The target was a thiamine phosphate synthase/TenI domain-containing protein from Bacillota.

Target sequence: MGILGNSEDFYSRVIAVTNRHLCAGPYLEQIERICRRQPGAVIVREKDMGPEDYELLYRQVREICQTYGVPCIAHTYAKAALHVGSRAIHVPLHLLKETPKIRGQFDIIGVSIHGKEEALLAERLGASYLTAGHIFATDCKKGVAPRGVEFLENVCEAVCLPVYAIGGMKGEIGCVEEMMAHGARGICVMSECMGW

Starting minibinder sequence: MSERLYYKLRAAIADLEEVERWLAEFFAGEGIRVRIAVRPIPGSDDAIVYVYLLNLPAGFTNETRWYLSRLARRGVDEIRRRR

Folding the sequences together gives this model.
């Protein structure tokens, strides 16, 4: 169970999710700091951008990630991802339902789900991995009971896909090991990674 | 030293001998030794196949990890389709 032996193995189970509004310094420098940690992937999640601005930003982030050998997954903007030459996308479930051609256009399709039925549907629609949230309202430190752990277990038992826990995660070995004990492949962090 | 990274795959119980052999050969072709654990799914003809990597070759990145996961899943799915 607690077989994560060092930070290198640990970070492969951590997906870094961007949010430029949480970044105090230069954004692309922060992306490079994230990549130096060697996370399992970076999801470029910038919800309030127009598609053209997103495409430009995603291209720049992807170039940095490629330098470090870190997978760089677009979020929501399928057309922008394809224009950049990427075949990796993460979408909310409703978008996958509404746009079935995504299945044929991408090699890696991540889907955000919030229940067992959503997880089963995402699997049927061709998801490659899932993010399951919102696990915690607070940190997963000692003395705070996880409210969403049973939900995570139910999702992980229902599908045979990698499941990443999101919502209240800390990029620490203890948090990753706890989520793995409930069946998750790893975790997603957002606000923490924008301050690495 | 310690067990690292694993993949979680679904396969028919009837295919497990072929799946295990294929996975071992597939990863060996990448310079990776594996340990395989199997858990039957209650009420199903399928099982969950856990693949633990016992070593990582030089130049192994997270991009490599995602690539090999996709190929392993496709290979196991191909075994089922040929039945």
């Amino acid at each position: 169970m607690g077989i994560l032996g060092n930070s290198e193995d640990f970070y492969s189970r951590v997906i870094a999710v961007t949010n430029r509004h949480l970044c105090a310094g230069p954004y692309l420098e922060q992306i490079e700091r994230i990549c130096r940690r060697q996370p399992g992937a970076v999801i470029v999640r910038e919800k309030d951008m127009g598609p053209e601005d997103y495409e430009l930003l995603y291209r720049q982030v992807r170039e940095i990630c490629q330098t470090y050998g870190v997978p760089c997954i677009a979020h929501t903007y399928a057309k922008a991802a394809l224009h950049v030459g990427s075949r990796a996308i993460h979408v909310p479930l409703h978008l996958l339902k509404e746009t079935p051609k995504i299945r044929g256009q991408f090699d890696i399709i991540g889907v955000s789900i919030h229940g067992k039925e959503e997880a089963l549907l995402a699997e049927r629609l061709g998801a490659s991995y899932l993010t399951a949230g919102h696990i915690f309202a607070t940190d997963c430190k000692k003395g705070v009971a996880p409210r969403g752990v049973e939900f995570l277990e139910n999702v992980c038992e229902a599908v045979c896909l990698p499941v990443y826990a999101i919502g209240g995660m800390k990029g620490e070995i203890g948090c990753v090991e706890e989520m793995m004990a409930h069946g998750a492949r790893g975790i997603c962090v957002m606000s923490e990674c924008m301050g690495w | 030293m310690s067990e690292r990274l694993y993949y979680k795959l679904r396969a028919a119980i009837a295919d497990l001998e072929e799946v295990e052999r294929w996975l071992a050969e597939f990863f060996a072709g990448e310079g990776i030794r594996v340990r395989i654990a199997v858990r039957p799914i209650p009420g199903s003809d399928d099982a969950i196949v856990y693949v633990y990597l016992l070593n990582l070759p030089a130049g192994f990145t997270n991009e490599t990890r995602w690539y090999l996961s996709r190929l392993a899943r496709r290979g196991v799915d191909e075994i089922r389709r040929r039945r």

All structures and effects on binding were computed predictions, and none was measured.

Candidate 1 made the mutation R10I in the starting design, which served as the baseline, and was predicted to be severely damaging. The arginine, on the binder's first strand, had rested against target C160. Isoleucine replaced a long, charged side chain with a short, branched hydrocarbon. The mutant could not be placed reliably on the target, so it was unclear whether that contact explained the loss.

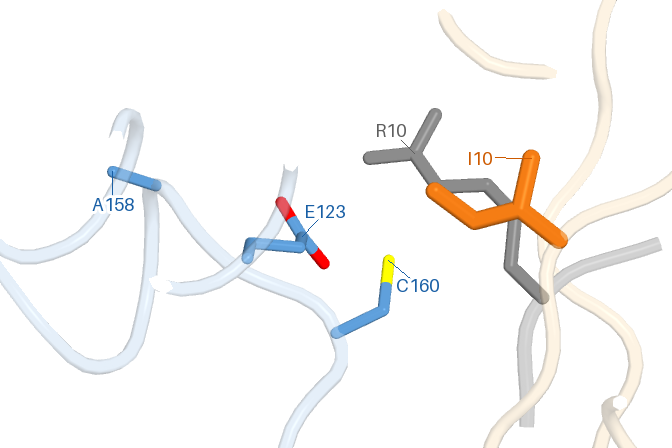
R10I near target E123, A158 and C160, with the old side chain in gray, the new one in orange and target residues in blue. Dashes in these pictures mark polar contacts in a single prediction; the text counts only contacts that most of the models share.

Candidate 2, W66F, was also predicted to be highly damaging. From the binder's second helix, W66 had nestled among target I15, A41, P71, I73, I108 and Y129 and hydrogen-bonded to the backbone of G40. Phenylalanine is aromatic too, but smaller and without the ring NH. No dependable pose emerged, though poorer filling of this hydrophobic patch and loss of the donor were plausible causes.

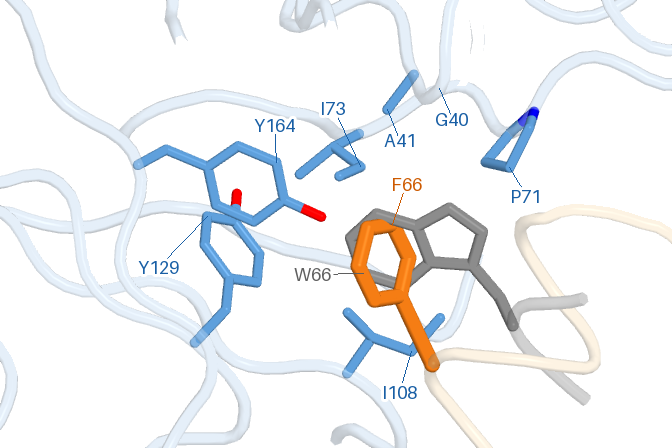
W66F among target G40, A41, P71, I73, I108, Y129 and Y164.

For candidate 3, E63Q, the predicted effect was strongly damaging. In the second helix, binder E63 had lain against target G69, V70 and P71, with a main-chain hydrogen bond to the G69 backbone. Glutamine removed the charge at nearly the same size, and the binder's placement became uncertain. The old contacts did not explain this, since none obviously required an acid.

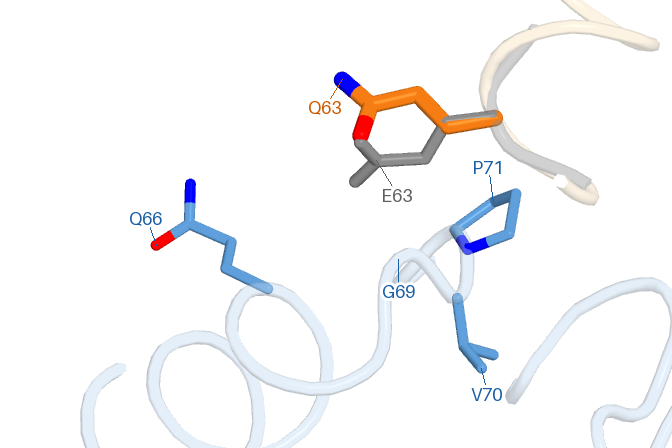
E63Q laid onto the baseline pose, beside target Q66, G69, V70 and P71.

Candidate 4 carried K8W, which was predicted to be very damaging. The lysine had reached from the first strand to hydrogen-bond with the backbone of target C156 and lean on C160. The mutant gave no trustworthy pose. A rigid indole may have been a poor substitute for a slender chain that could bring an amine to a backbone carbonyl.

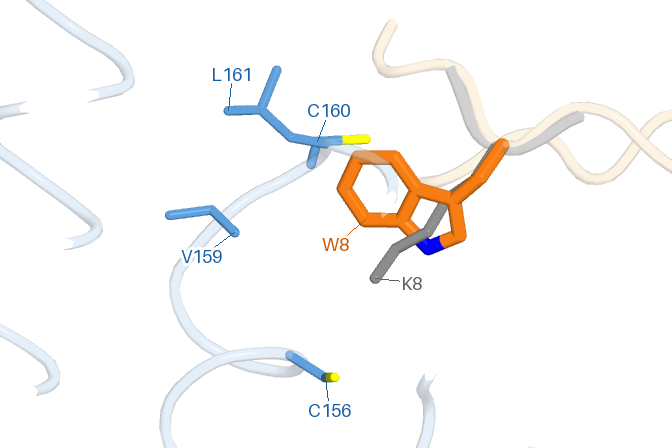
K8W superimposed on the baseline pose, with target C156, V159, C160 and L161.

N62Y, in candidate 5, was predicted to be severely damaging. Binder N62, in the second helix, had fitted against target S12, G40 and P71 while hydrogen-bonding to the backbones of Q38 and P39. Tyrosine was possibly too bulky for this site, although its own contacts could not be established.

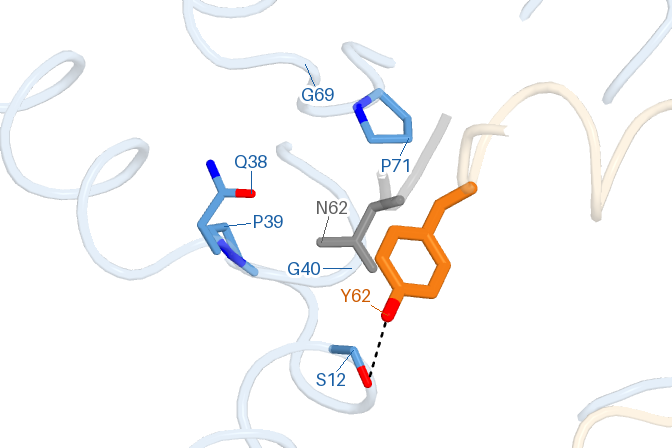
N62Y with target S12, Q38, P39, G40, G69 and P71.

Candidate 6 introduced T61M and was predicted to be damaging. The threonine sat in the loop just before the binder's second helix, touching target G69. With methionine, the complex had no well-defined arrangement. A compact side chain may have suited this close approach to the target backbone better than a long, flexible one.

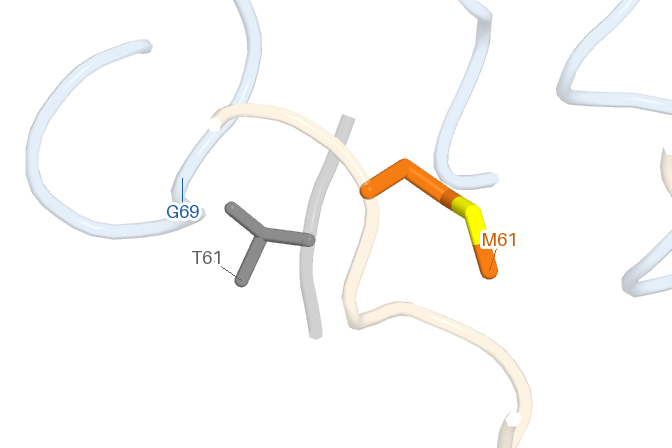
T61M laid onto the baseline pose, next to target G69.

The prediction for candidate 7, K8R, was likewise damaging. Arginine preserved the positive charge of the lysine that had met target C156 and C160, yet yielded no reliable pose. The penalty was smaller than with tryptophan, suggesting that a flexible cation was closer to what the site needed, but that the shape of its tip also mattered.

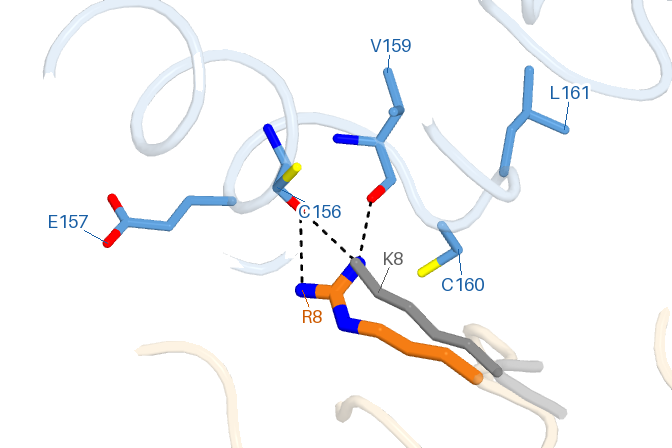
K8R alongside target C156, E157, V159, C160 and L161.

Candidate 8, W66S, was predicted to be highly damaging. Serine was far too small to span the target surface from I15 to I108 and Y129 as the indole had, and the binder's position was left unresolved. Together with the phenylalanine result, this pointed to a need for tryptophan's broad ring system.

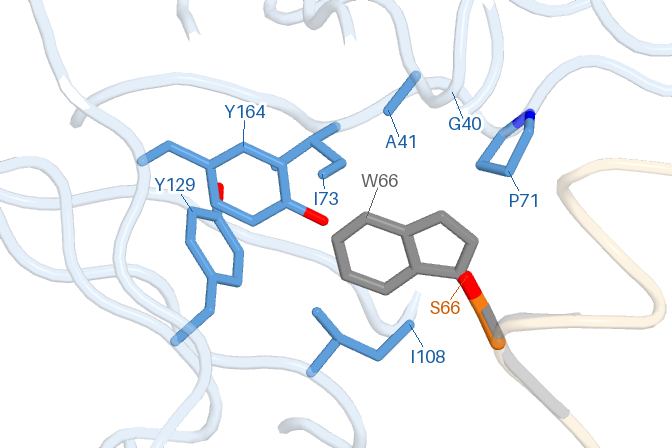
W66S placed on the baseline pose, among target G40, A41, P71, I73, I108, Y129 and Y164.

In candidate 9, T61K was predicted to be strongly damaging. A long, charged side chain replaced the threonine beside target G69, and no new contacts could be assigned with confidence. Length may have hurt both lysine and methionine here, with the positive charge perhaps adding to lysine's larger penalty.

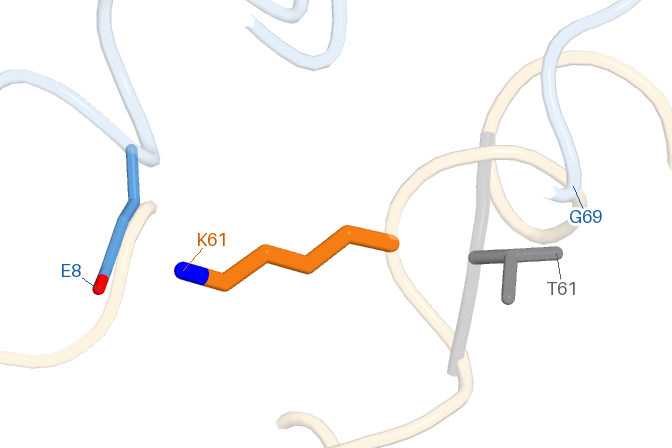
T61K overlaid on the baseline pose, with target E8 and G69.

Candidate 10 contained R73T, a mutation predicted to be damaging. The arginine had extended from the second helix to hydrogen-bond with the backbone of target C160. Threonine probably lacked the reach to do the same, but the modelled complex was too uncertain to confirm it.

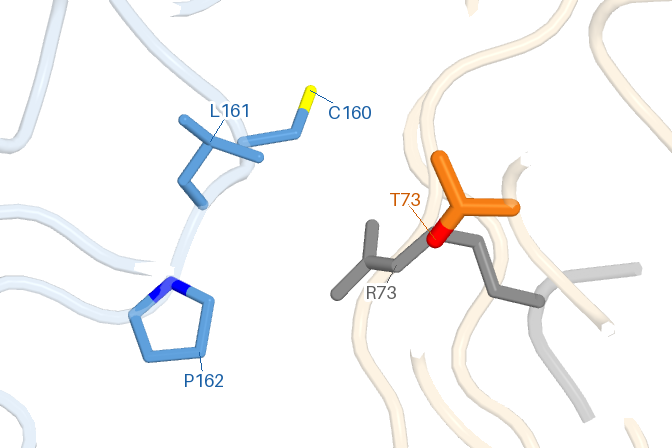
R73T near target C160, L161 and P162.

Candidate 11, N62D, was predicted to be tolerated, leaving binding essentially unchanged. The pose shifted, and the aspartate traded the asparagine's contacts around target S12 and G40 for a hydrogen bond to target Y164 and a salt bridge with R185. Binder E3 gained a salt bridge with target R13, and binder W66 a hydrogen bond to target Y164. Binder E63 left target G69 and V70 and met I108, while binder R10 came away from target C160. The gains and losses apparently cancelled, and the mutation was not carried forward.

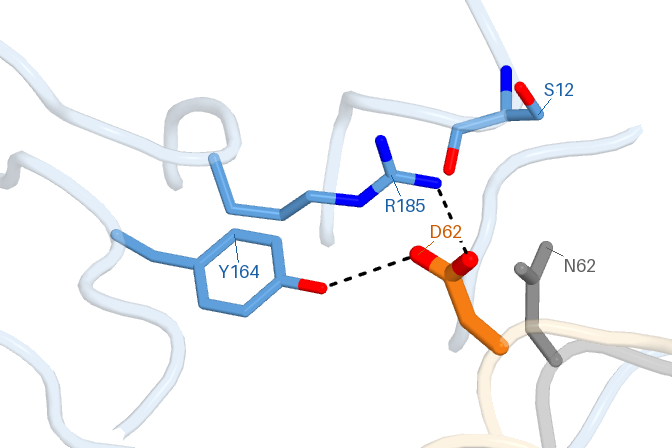
N62D with the old binder laid onto the new pose, showing target S12, Y164 and R185.

With E63D, candidate 12 was predicted to be very damaging. Aspartate kept the charge but was one methylene shorter than the glutamate that had lain along target G69, V70 and P71. No settled pose was obtained. Since glutamine had also fared badly, both length and charge seemed to count.

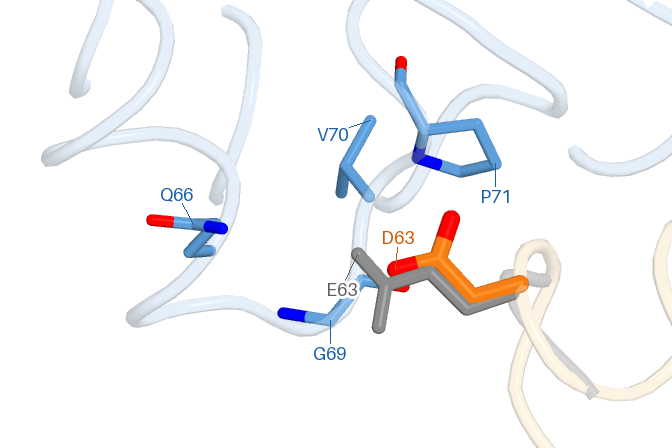
E63D set onto the baseline pose, beside target Q66, G69, V70 and P71.

Candidate 13 changed the same position with E63R and was predicted to be severely damaging. Arginine reversed the charge and added bulk where glutamate had met the target's G69 to P71 stretch, and its placement was unreliable. This fitted a specific preference for glutamate, though the contacts still gave no reason for the importance of charge.

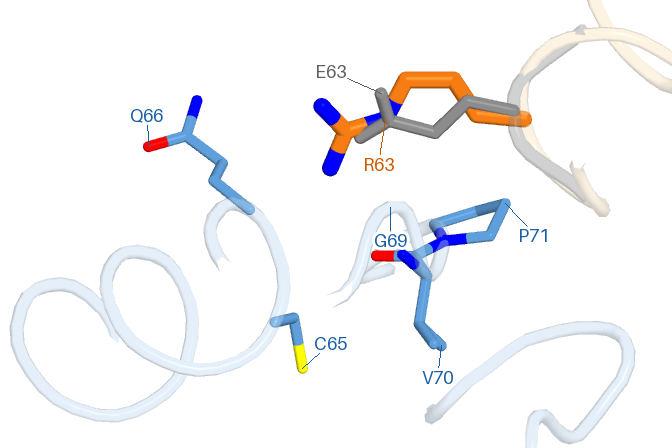
E63R superimposed on the baseline pose, with target C65, Q66, G69, V70 and P71.

Candidate 14 carried L5N, which was predicted to be strongly advantageous. The leucine, on the first strand, had only grazed target R13 and R185, whereas asparagine hydrogen-bonded to R185. An amide oxygen can accept a bond from arginine, which probably made it a better neighbour than a hydrocarbon.

The pose also shifted. The backbone of binder R4 gained a hydrogen bond to target R13, and binder T61 settled against target P71. Binder N62 exchanged its bonds to the backbones of target Q38 and P39 for one to that of S12, and binder R10 lost contact with target C160. Some of the benefit may have come from this rearrangement. The L5N design became the baseline.

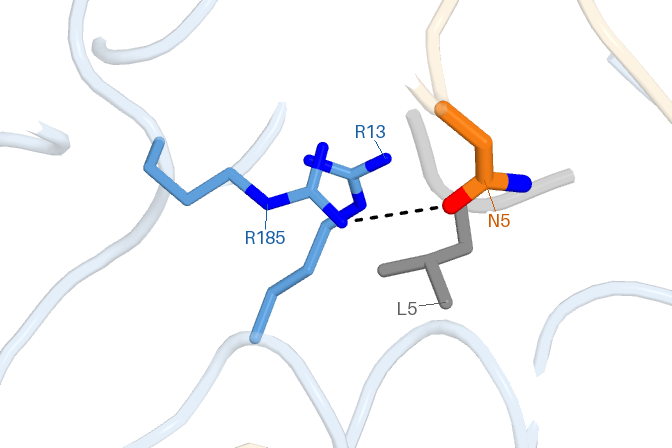
L5N with target R13 and R185.

Candidate 15 added S69H to that baseline and was predicted to be advantageous. The serine, in the second helix, had made no consistent contact, and histidine only brushed target C160, L161 and P162. Binder R73 gained a hydrogen bond to the backbone of target A127 and lost a salt bridge with E123, while binder W66 drew away from target A41. The larger ring may have helped fill the edge of the interface, but such light contact did not fully explain the gain. The mutation was kept.

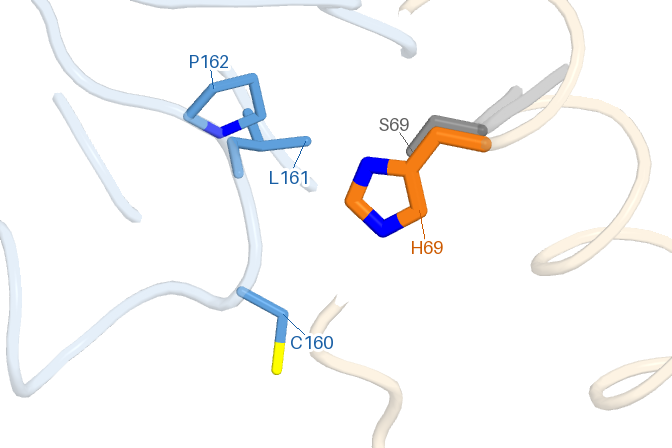
S69H beside target C160, L161 and P162.

The best design overall combined L5N and S69H. It had a confidently modelled interface and was predicted to bind far better than the start.

Final sequence: MSERNYYKLRAAIADLEEVERWLAEFFAGEGIRVRIAVRPIPGSDDAIVYVYLLNLPAGFTNETRWYLHRLARRGVDEIRRRR

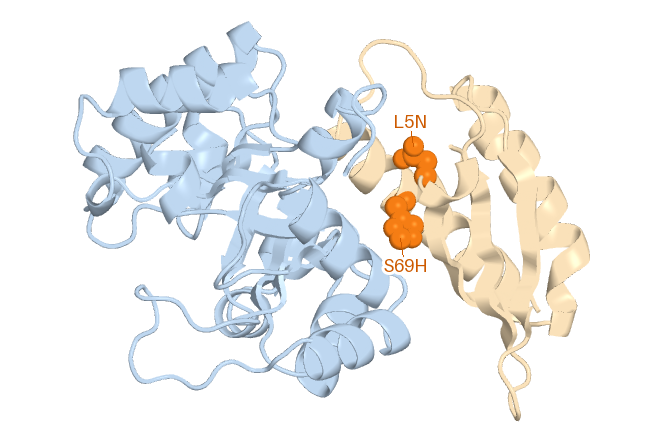
The whole final complex, with the target in pale blue, the binder in pale orange and the side chains from L5N and S69H as orange spheres.

The predictions favored an interface centred on a tryptophan at binder position 66. In the final model it covered target I15, I73, I108, Y129 and Y164 and hydrogen-bonded to Y164. Nearby, they preferred a compact threonine at 61 and a glutamate at 63, both against target P71, and a small polar residue at 62. Asparagine there bonded to the backbones of target S12 and G40, and aspartate was tolerated in the starting design.

Around this centre, long basic side chains reached the target's backbone: binder K8 to target C156 and V159, binder R73 to target E123 and A127, and the untested binder R70 to target R103, F106 and D107. Histidine was favored over serine at binder position 69, and asparagine over leucine at 5, although its bond to target R185 was not among the final model's main contacts. Arginine was preferred to isoleucine at 10, even though its contact with target C160 appeared dispensable.

The predictions argued against shrinking binder W66 or R73, placing long side chains at 61 or a bulky ring at 8 or 62, and assuming that conservative swaps such as K8R, E63D or E63Q would be harmless.